Mutating a minibinder against a glycosyltransferase family 1 protein

The target is a glycosyltransferase family 1 protein.

Target sequence: MSTLPIVCLALGDFYGLGDQYVSRMYEMLGRHCDRPFQLYCYTDRARRLPAAVETRDCAGWSELDRPGMRATTRKLGLFNPAYLPFEEFLYLDLTLVIRSAMRPLLEFATGSDKDLVIVDDWHHEGYNSSVMRIRPQPLRFVYDAFVAGERYPQKVLGDQEFLHAVIARRGAQARVDLFPAGQVISYKQAVRTGRRDPGLARRMVDEAVIVKFHGEPRMHEAFDPFHHFWRIRLRDWAHGRWRSPVPTRELKREWLGGPGRQA

Starting binder: LDYEDLMDIDFTPELQEEIANSPEFEAYLEEALEDVEGLLDSDSDGEMDEEDREELIENRRIIRRLLRSIRRRRRR

Structure prediction before any mutation:
């Protein structure tokens, strides 16, 4: 197999944890990606990373900054083939846990003939951009539309909403494939499910390849015992729910690289 | 009281009573209150998901109620 380009984006201070998130991503890929890969970290500052991680500069992507939109609009640079000179690549957000073998996810993503493979959003109609397989050349129209200032009647706050809107405007939905349900799951959805059915939430986590931490609590807060207790468990206490909703400690251990590891 | 051990375990009524009676719990709740108020204040423009904001508001209410109860008992 040829080397798979895997891309992550590390912007700004990132809670003071940016280097650790990239390093943990690299280690999880080493454990769970069973094919040759190269991790590329696109970033706006100097990073202290494992030597095997390739750093690329994205500080100059200022054409993607938009007043009134989220800072994540820099992710739309992933659709510019001059920035991403690959026939195709896998994009991963930093705030996720790869908890099992990636083979079924990678076989789906690389086996699809579609230009984009993406997550169906767990909360809202549209896409979640936390895991994407992208062919930049045929998807350049996404980047071009954003830089040209294309607007939509609905409110568009971030990269994934823009991506959904431009694909719809162009009638390009046939160029998109969705990861099979259950391969990439939401930690927040697992918590909410586990409050009603801990057995189901356990199965959701056990069957997932990737668990994504989005919204509140943030990943570093979910993994910190102080924040975890009041963010997640105190409400369970107040509502008379005894059972732990999800196996967060197991996810933290996977991110840290196994038993006895410290962040 | 070790919060790492509490992360994934079930809250029995006995454990709940132990936590509520711990001498560290008031200070813990005071720090948590400061954190939740900061999160809610920083999202004044509604950027946070509606369900996330509602959960934080409920957490703030619970924390405030627990603090009032603890402080009232200690003033007696």
């Amino acid at each position: 197999m040829s080397t798979l380009p895997i891309v992550c984006l590390a912007l700004g201070d990132f809670y003071g944890l940016g280097d650790q998130y990239v390093s943990r991503m690299y280690e999880m890929l080493g454990r769970h990606c069973d094919r040759p890969f190269q991790l590329y970290c696109y970033t706006d500052r100097a990073r202290r990373l494992p030597a095997a991680v390739e750093t690329r500069d994205c500080a100059g992507w200022s054409e993607l900054d938009r007043p009134g939109m989220r800072a994540t609009t820099r992710k739309l640079g992933l659709f510019n083939p001059a920035y991403l000179p690959f026939e195709e690549f896998l994009y991963l957000d930093l705030t996720l846990v790869i908890r099992s073998a990636m083979r079924p996810l990678l076989e789906f993503a690389t086996g699809s003939d579609k230009d984009l493979v993406i997550v169906d959003d767990w909360h809202h109609e549209g896409y979640n951009s936390s895991v994407m397989r992208i062919r930049p050349q045929p998807l350049r129209f996404v980047y071009d539309a954003f830089v040209a200032g294309e607007r939509y009647p609905q409110k568009v706050l971030g990269d994934q909403e823009f991506l959904h809107a431009v694909i719809a405007r162009r009638g390009a939905q046939a160029r998109v494939d969705l990861f099979p349900a259950g391969q990439v799951i939401s930690y927040k959805q697992a918590v909410r499910t586990g409050r009603r059915d801990p057995g189901l939430a356990r199965r959701m986590v056990d069957e997932a390849v990737i668990v994504k931490f989005h919204g509140e609590p943030r990943m570093h807060e979910a993994f910190d015992p102080f924040h975890h207790f009041w963010r997640i468990r105190l409400r369970d206490w107040a509502h008379g729910r005894w059972r732990s909703p999800v196996p967060t400690r197991e996810l933290k251990r996977e991110w840290l690289g196994g038993p006895g590891r410290q962040a | 009281l070790d919060y790492e051990d509490l992360m994934d375990i079930d809250f029995t009524p006995e454990l709940q009573e132990e936590i509520a009676n711990s001498p560290e719990f008031e200070a813990y709740l005071e720090e948590a209150l400061e954190d939740v108020e900061g999160l809610l204040d920083s999202d004044s423009d509604g950027e946070m998901d509606e369900e996330d904001r509602e959960e934080l508001i409920e957490n703030r209410r619970i924390i405030r109620r627990l603090l009032r109860s603890i402080r009232r008992r200690r003033r007696r």

All structures and outcomes here come from comparing computed models, not from measurements.

The first mutant is E31R+L56I+N59S. Binder E31 rests on target F226, and binder L56 on target W230 and R231 (three-digit positions are always the target's). N59 hydrogen-bonds to the backbone of that same pair. The mutant comes out ahead in the prediction and becomes the parent, the design on which further mutations are made. R31 stays on F226, I56 moves to E216, and S59 touches W230 without the hydrogen bonds. These contacts do not readily explain the gain.

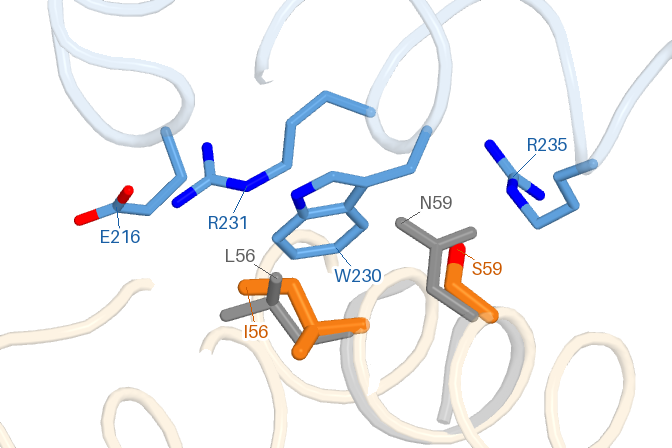
N59S and L56I near target E216, W230 and R231, with old side chains gray, new ones orange and target residues blue. Only one of the repeated predictions is pictured each time, with dashes for its possible hydrogen bonds; a bond that most other predictions lack is treated as absent in the text.

In I9A+Y28F+V36A+I62A, the original I9 bonds to R233 through its backbone, V36 touches W230, and I62 meets R235 and A238. Y28 lies among F226, F229 and W230, hydrogen-bonding to the target backbone. This set is expected to help and becomes the parent. A9 and A36 keep their contacts, A62 barely reaches the target, and F28 stays on F226 and F229 without hydrogen bonds. The ring probably matters more than the hydroxyl on this aromatic patch.

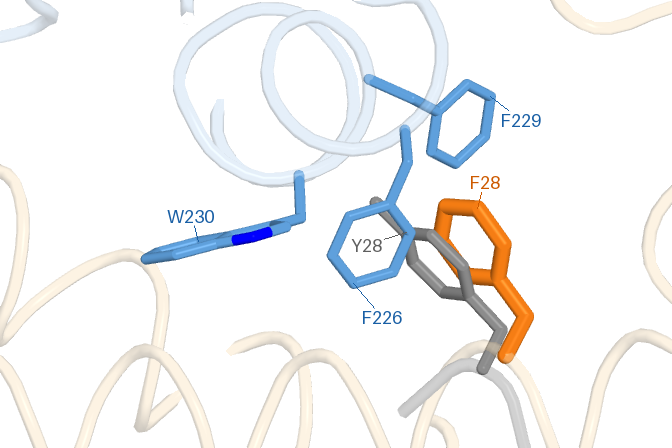
Y28F beside target F226, F229 and W230.

E4K+A32S+A36G alters E4, which forms a salt bridge with K252, and two alanines on W230, of which A32 also touches F226. The prediction puts it far behind. K4 loses the bridge, S32 leaves F226, and G36 only grazes W230. Charge repulsion may contribute, as may glycine's tendency to loosen a helix.

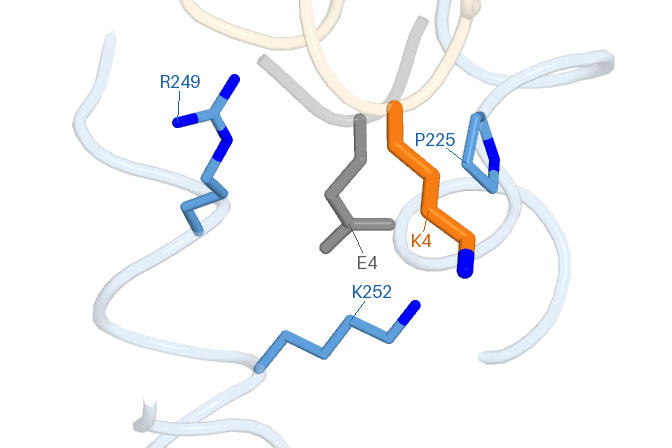
E4K with target P225, R249 and K252.

Y3F+A32V+I56Y+L66G changes Y3 on F229, A32 on F226 and W230, I56 on W230 and R231, and L66 on L234. It is expected to hurt badly. F3 adds P225 and F226, but V32 and Y56 hold only W230, and G66 loses contact. Binder D35 also leaves the aromatic patch, perhaps displaced by the branched valine nearby.

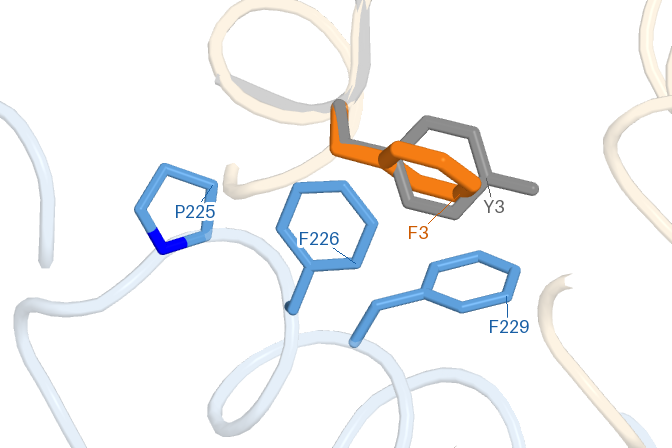
Y3F with target P225, F226 and F229.

A9K+A32W+E58D replaces A9, backbone-bonded to R233, A32 on the aromatic patch, and E58 on R235. This mutant falls far behind in the prediction. Yet W32 gains F229, and D58 bonds to R235 and H239. Binder D35 loses F226 and I56 loses W230 and R231, suggesting that a bulky newcomer can gain contacts at its neighbors' expense.

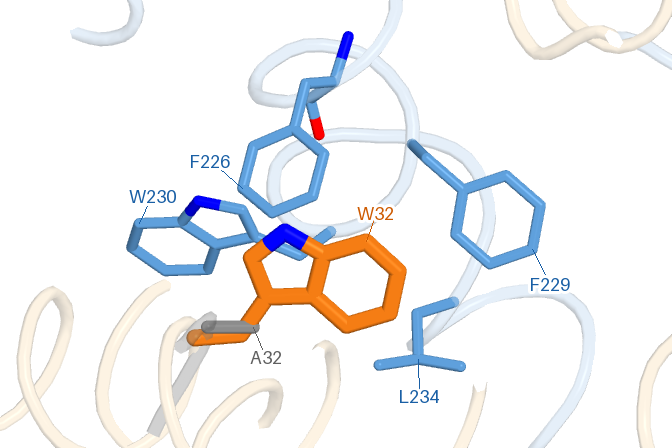
A32W among target F226, F229, W230 and L234.

D5E+F25T+S59Q involves D5, salt-bridged to R249, F25 against F229 and W237, and S59 on W230. The combination is expected to hurt. Q59 adds hydrogen bonds to R231, while E5 and T25 scarcely touch the target. Losing the ring at position 25 is a plausible cost.

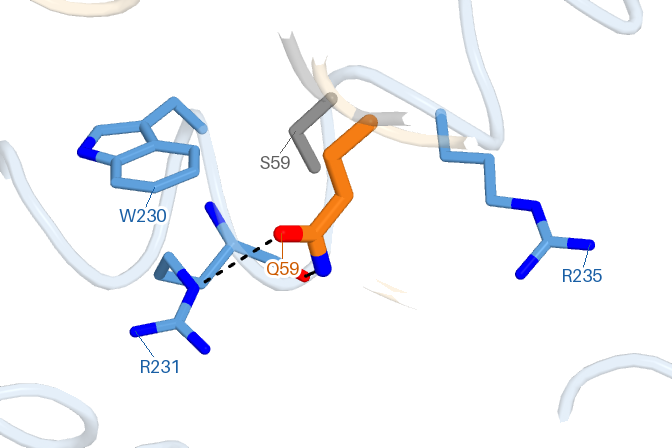
S59Q near target W230, R231 and R235.

In M7E+A9S+F11P+D41E, M7 starts enclosed by F223, P225, H228, T248 and R249, and A9 bonds to R233. F11 contacts F229, R233, W237 and W242, while D41 has no steady partner. The mutant comes out behind in the prediction. E7 trades its packing for polar H228 and S244, S9 lets go, and P11 retains only W242. A charge probably suits the methionine's niche poorly, and proline lacks both the aromatic ring and a backbone NH.

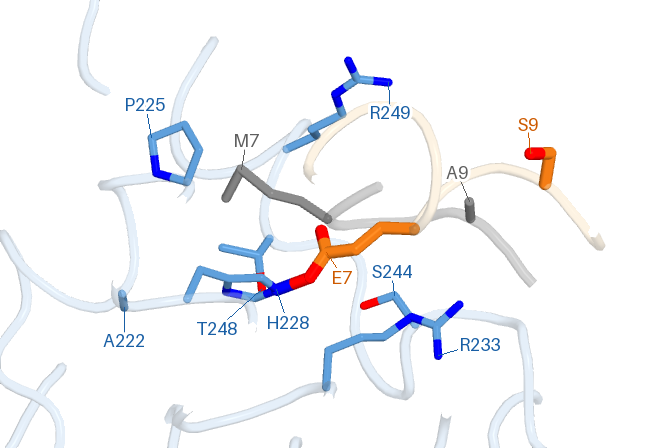
M7E and A9S with target P225, H228, R233 and S244.

R31K+L39D+E47D+E58L changes R31 on F226, L39 on W230, E47 at the edge of target R70, and E58 on R235. It is expected to hurt greatly. The binder shifts: D47 pairs with target R70, D39 has no stable contact, and L58 leaves R235. Placing a carboxylate where leucine covered tryptophan may be responsible, though the shift blurs individual effects.

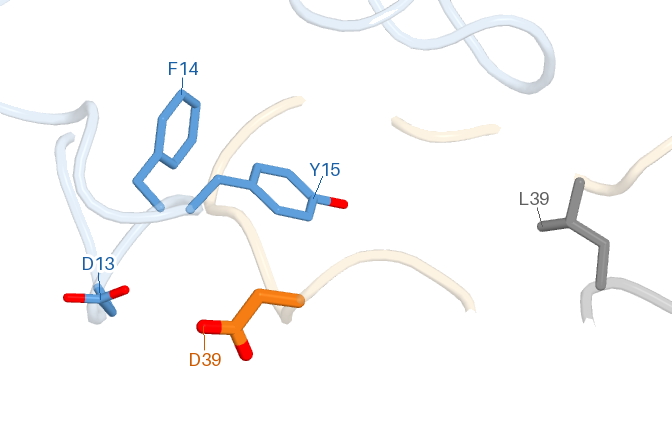
L39D with the old binder overlaid on the new pose, near target D13, F14 and Y15.

M7I+D8V+E55I+L66V replaces the enclosed M7, D8 bonded to the backbone of T248 and R249, E55 paired with R192, R195 and R235, and L66 on L234. In the prediction it lands behind the parent. I7 misses F223, V66 moves to W237, and the bonds of both acids vanish. Hydrophobic side chains likely cannot substitute at these polar sites.

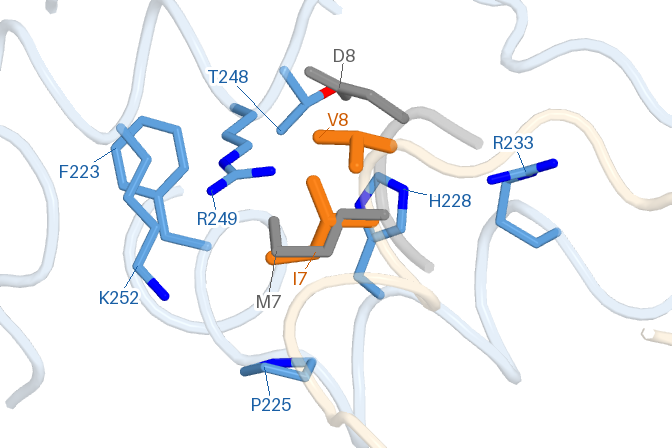
M7I and D8V with target F223, H228, T248 and R249.

D5E+A20L+L66A starts from D5 paired with R249, A20 without a steady contact, and L66 on L234. It comes out ahead in the prediction and is the new parent. L20 reaches W237, E5 only brushes R249, and A66 loses L234, which A62 now covers. Leucine against tryptophan is the likeliest benefit, although no mutant isolates it.

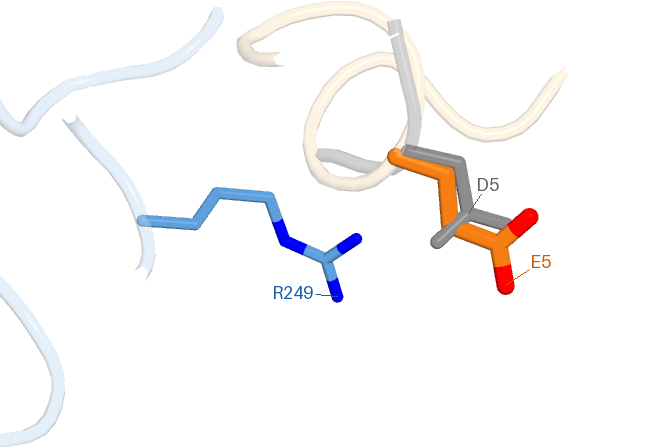
D5E beside target R249.

Y3W+F25Y+D52K changes two rings on F229, along with D52, which pairs with K188 and R192 and bonds to the E216 backbone. These mutations are expected to hurt. Both new rings stay on F229, but K52 loses those bonds and sits near R218. This basic region appears to prefer an acid.

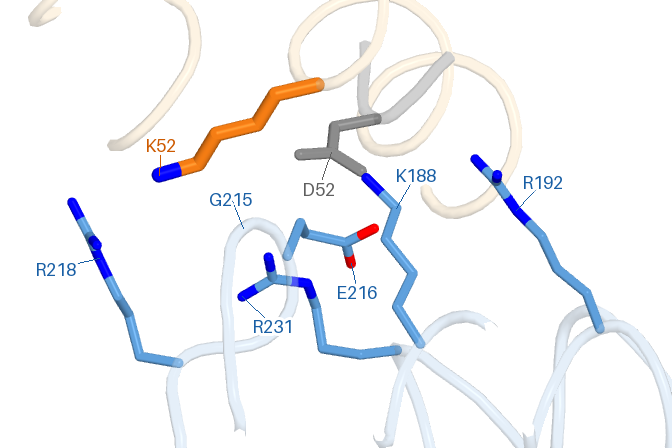
D52K among target K188, R192, E216 and R218.

In D10E+D35Y+S59W+A62Y, the parent's D10 bonds to the S244 backbone, D35 touches F226 and W230, S59 bonds to the W230 backbone, and A62 meets L234. The prediction places the mutant behind. E10 loses its hydrogen bond, Y35 swaps W230 for H227, W59 bonds to R231 instead, and Y62 moves to A238. The larger side chains may disturb a close fit.

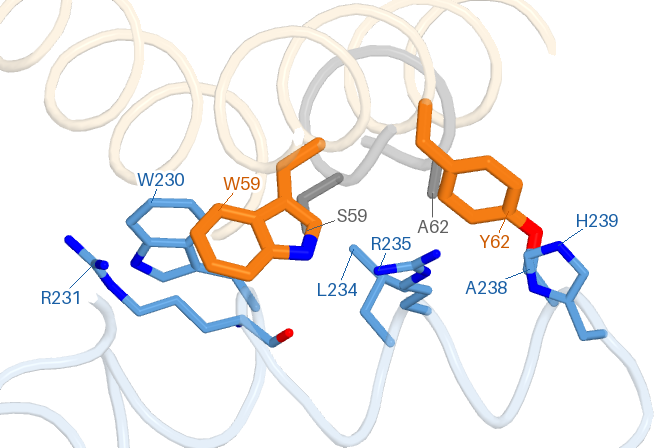
S59W and A62Y near target W230, R231, L234 and A238.

F11N+Q16R+D35H alters F11 in its largely aromatic cluster, Q16 hydrogen-bonded to W237, and D35 on F226 and W230. It is expected to hurt. H35 adds H227, but N11 keeps only W237 and R16 disengages. Thinner packing around W237 and W242 is the probable reason.

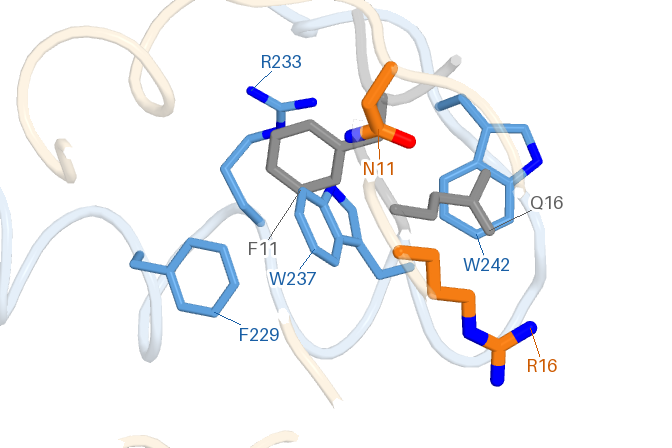
F11N and Q16R with target F229, R233, W237 and W242.

F28N+M48K+I56G replaces F28 on F226 and F229, M48 on E216, and I56 on R231. The result is far behind in the prediction. N28 holds only F226, and neither K48 nor G56 keeps a partner. Removing hydrophobic bulk in several places likely undermines the fit.

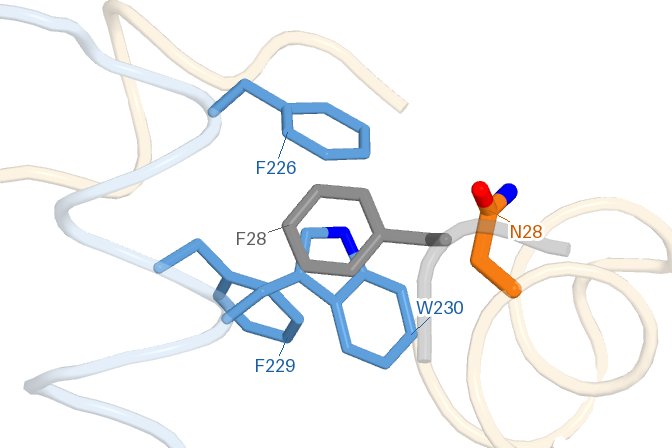
F28N beside target F226, F229 and W230.

M7T+F11K+A36M changes the well-surrounded M7 and F11, plus A36 on W230. It is expected to hurt severely. The binder cannot be placed reliably, so its new contacts are unknown. Losing two hydrophobic anchors together is a reasonable guess at the cause.

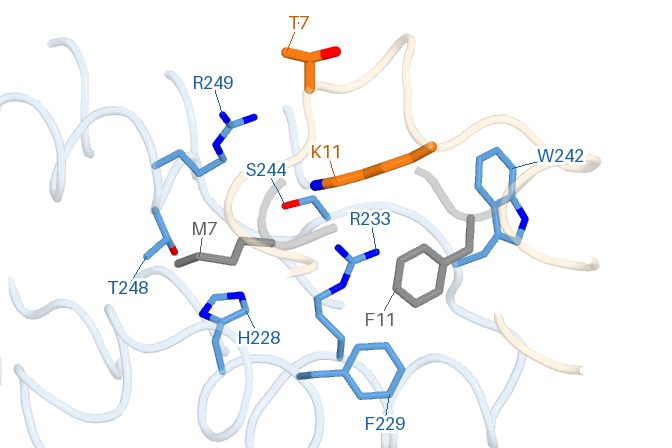
M7T and F11K overlaid on the parent's pose, near target H228, F229, R233 and W242.

E4R+F25W+A36L acts on E4, bonded to K252 and R249, F25 on F229, and A36 on W230. This mutant comes out far behind in the prediction. R4 keeps only P225, W25 stays on F229, and L36 hardly meets W230. A positive charge may again be unwelcome at position 4, and the added bulk may unsettle neighbors such as I19, which loses F229.

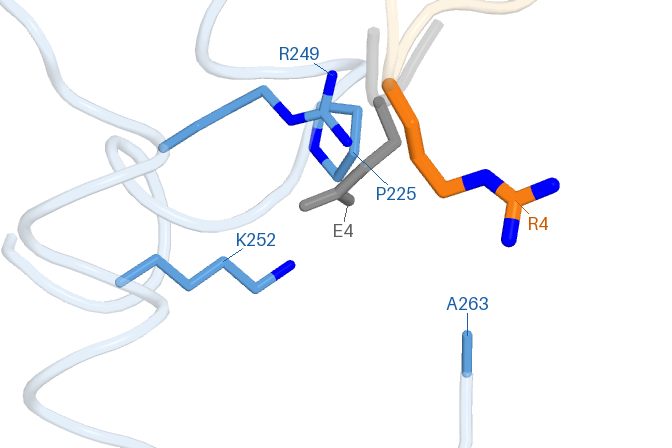
E4R with target P225, R249 and K252.

The best design carries E31R+L56I+N59S, I9A+Y28F+V36A+I62A and D5E+A20L+L66A. It comes out far ahead of the start in the prediction, with a confidently modelled interface.

Final binder: LDYEELMDADFTPELQEEILNSPEFEAFLERALEDAEGLLDSDSDGEMDEEDREEIIESRRAIRRALRSIRRRRRR

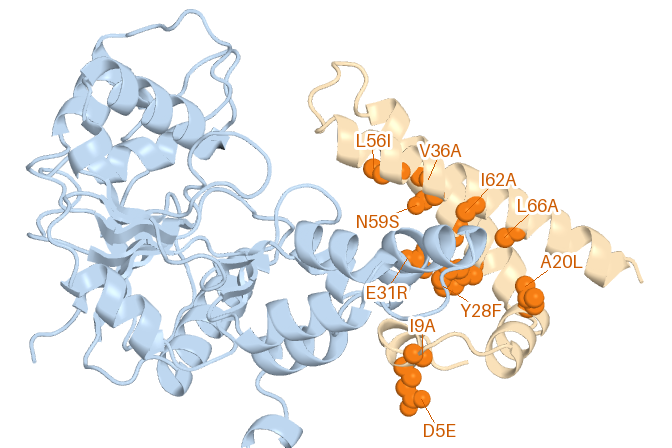
The final complex, with the target pale blue, the binder pale orange and mutated side chains as orange spheres.

Because every mutant combines several mutations, preferences at single positions are inferences. The predictions favor hydrophobic cover for target F226, F229, W230, W237 and their surroundings: methionine at binder position 7, phenylalanine at 11, 25 and 28, and leucine at 20 and 39. They favor small residues close to W230, with alanine at 32 and 36 and serine at 59.

Around this core they favor acids, with binder D8 and D10 bonding to the target backbone, E4 facing K252, and E51, D52 and E55 facing the basic patch of K188, R192, R195 and R235. They disfavor positive charge at 4 or 52, polar replacements for the hydrophobic anchors, glycine in the contacting helices, and extra bulk where a small residue already fits.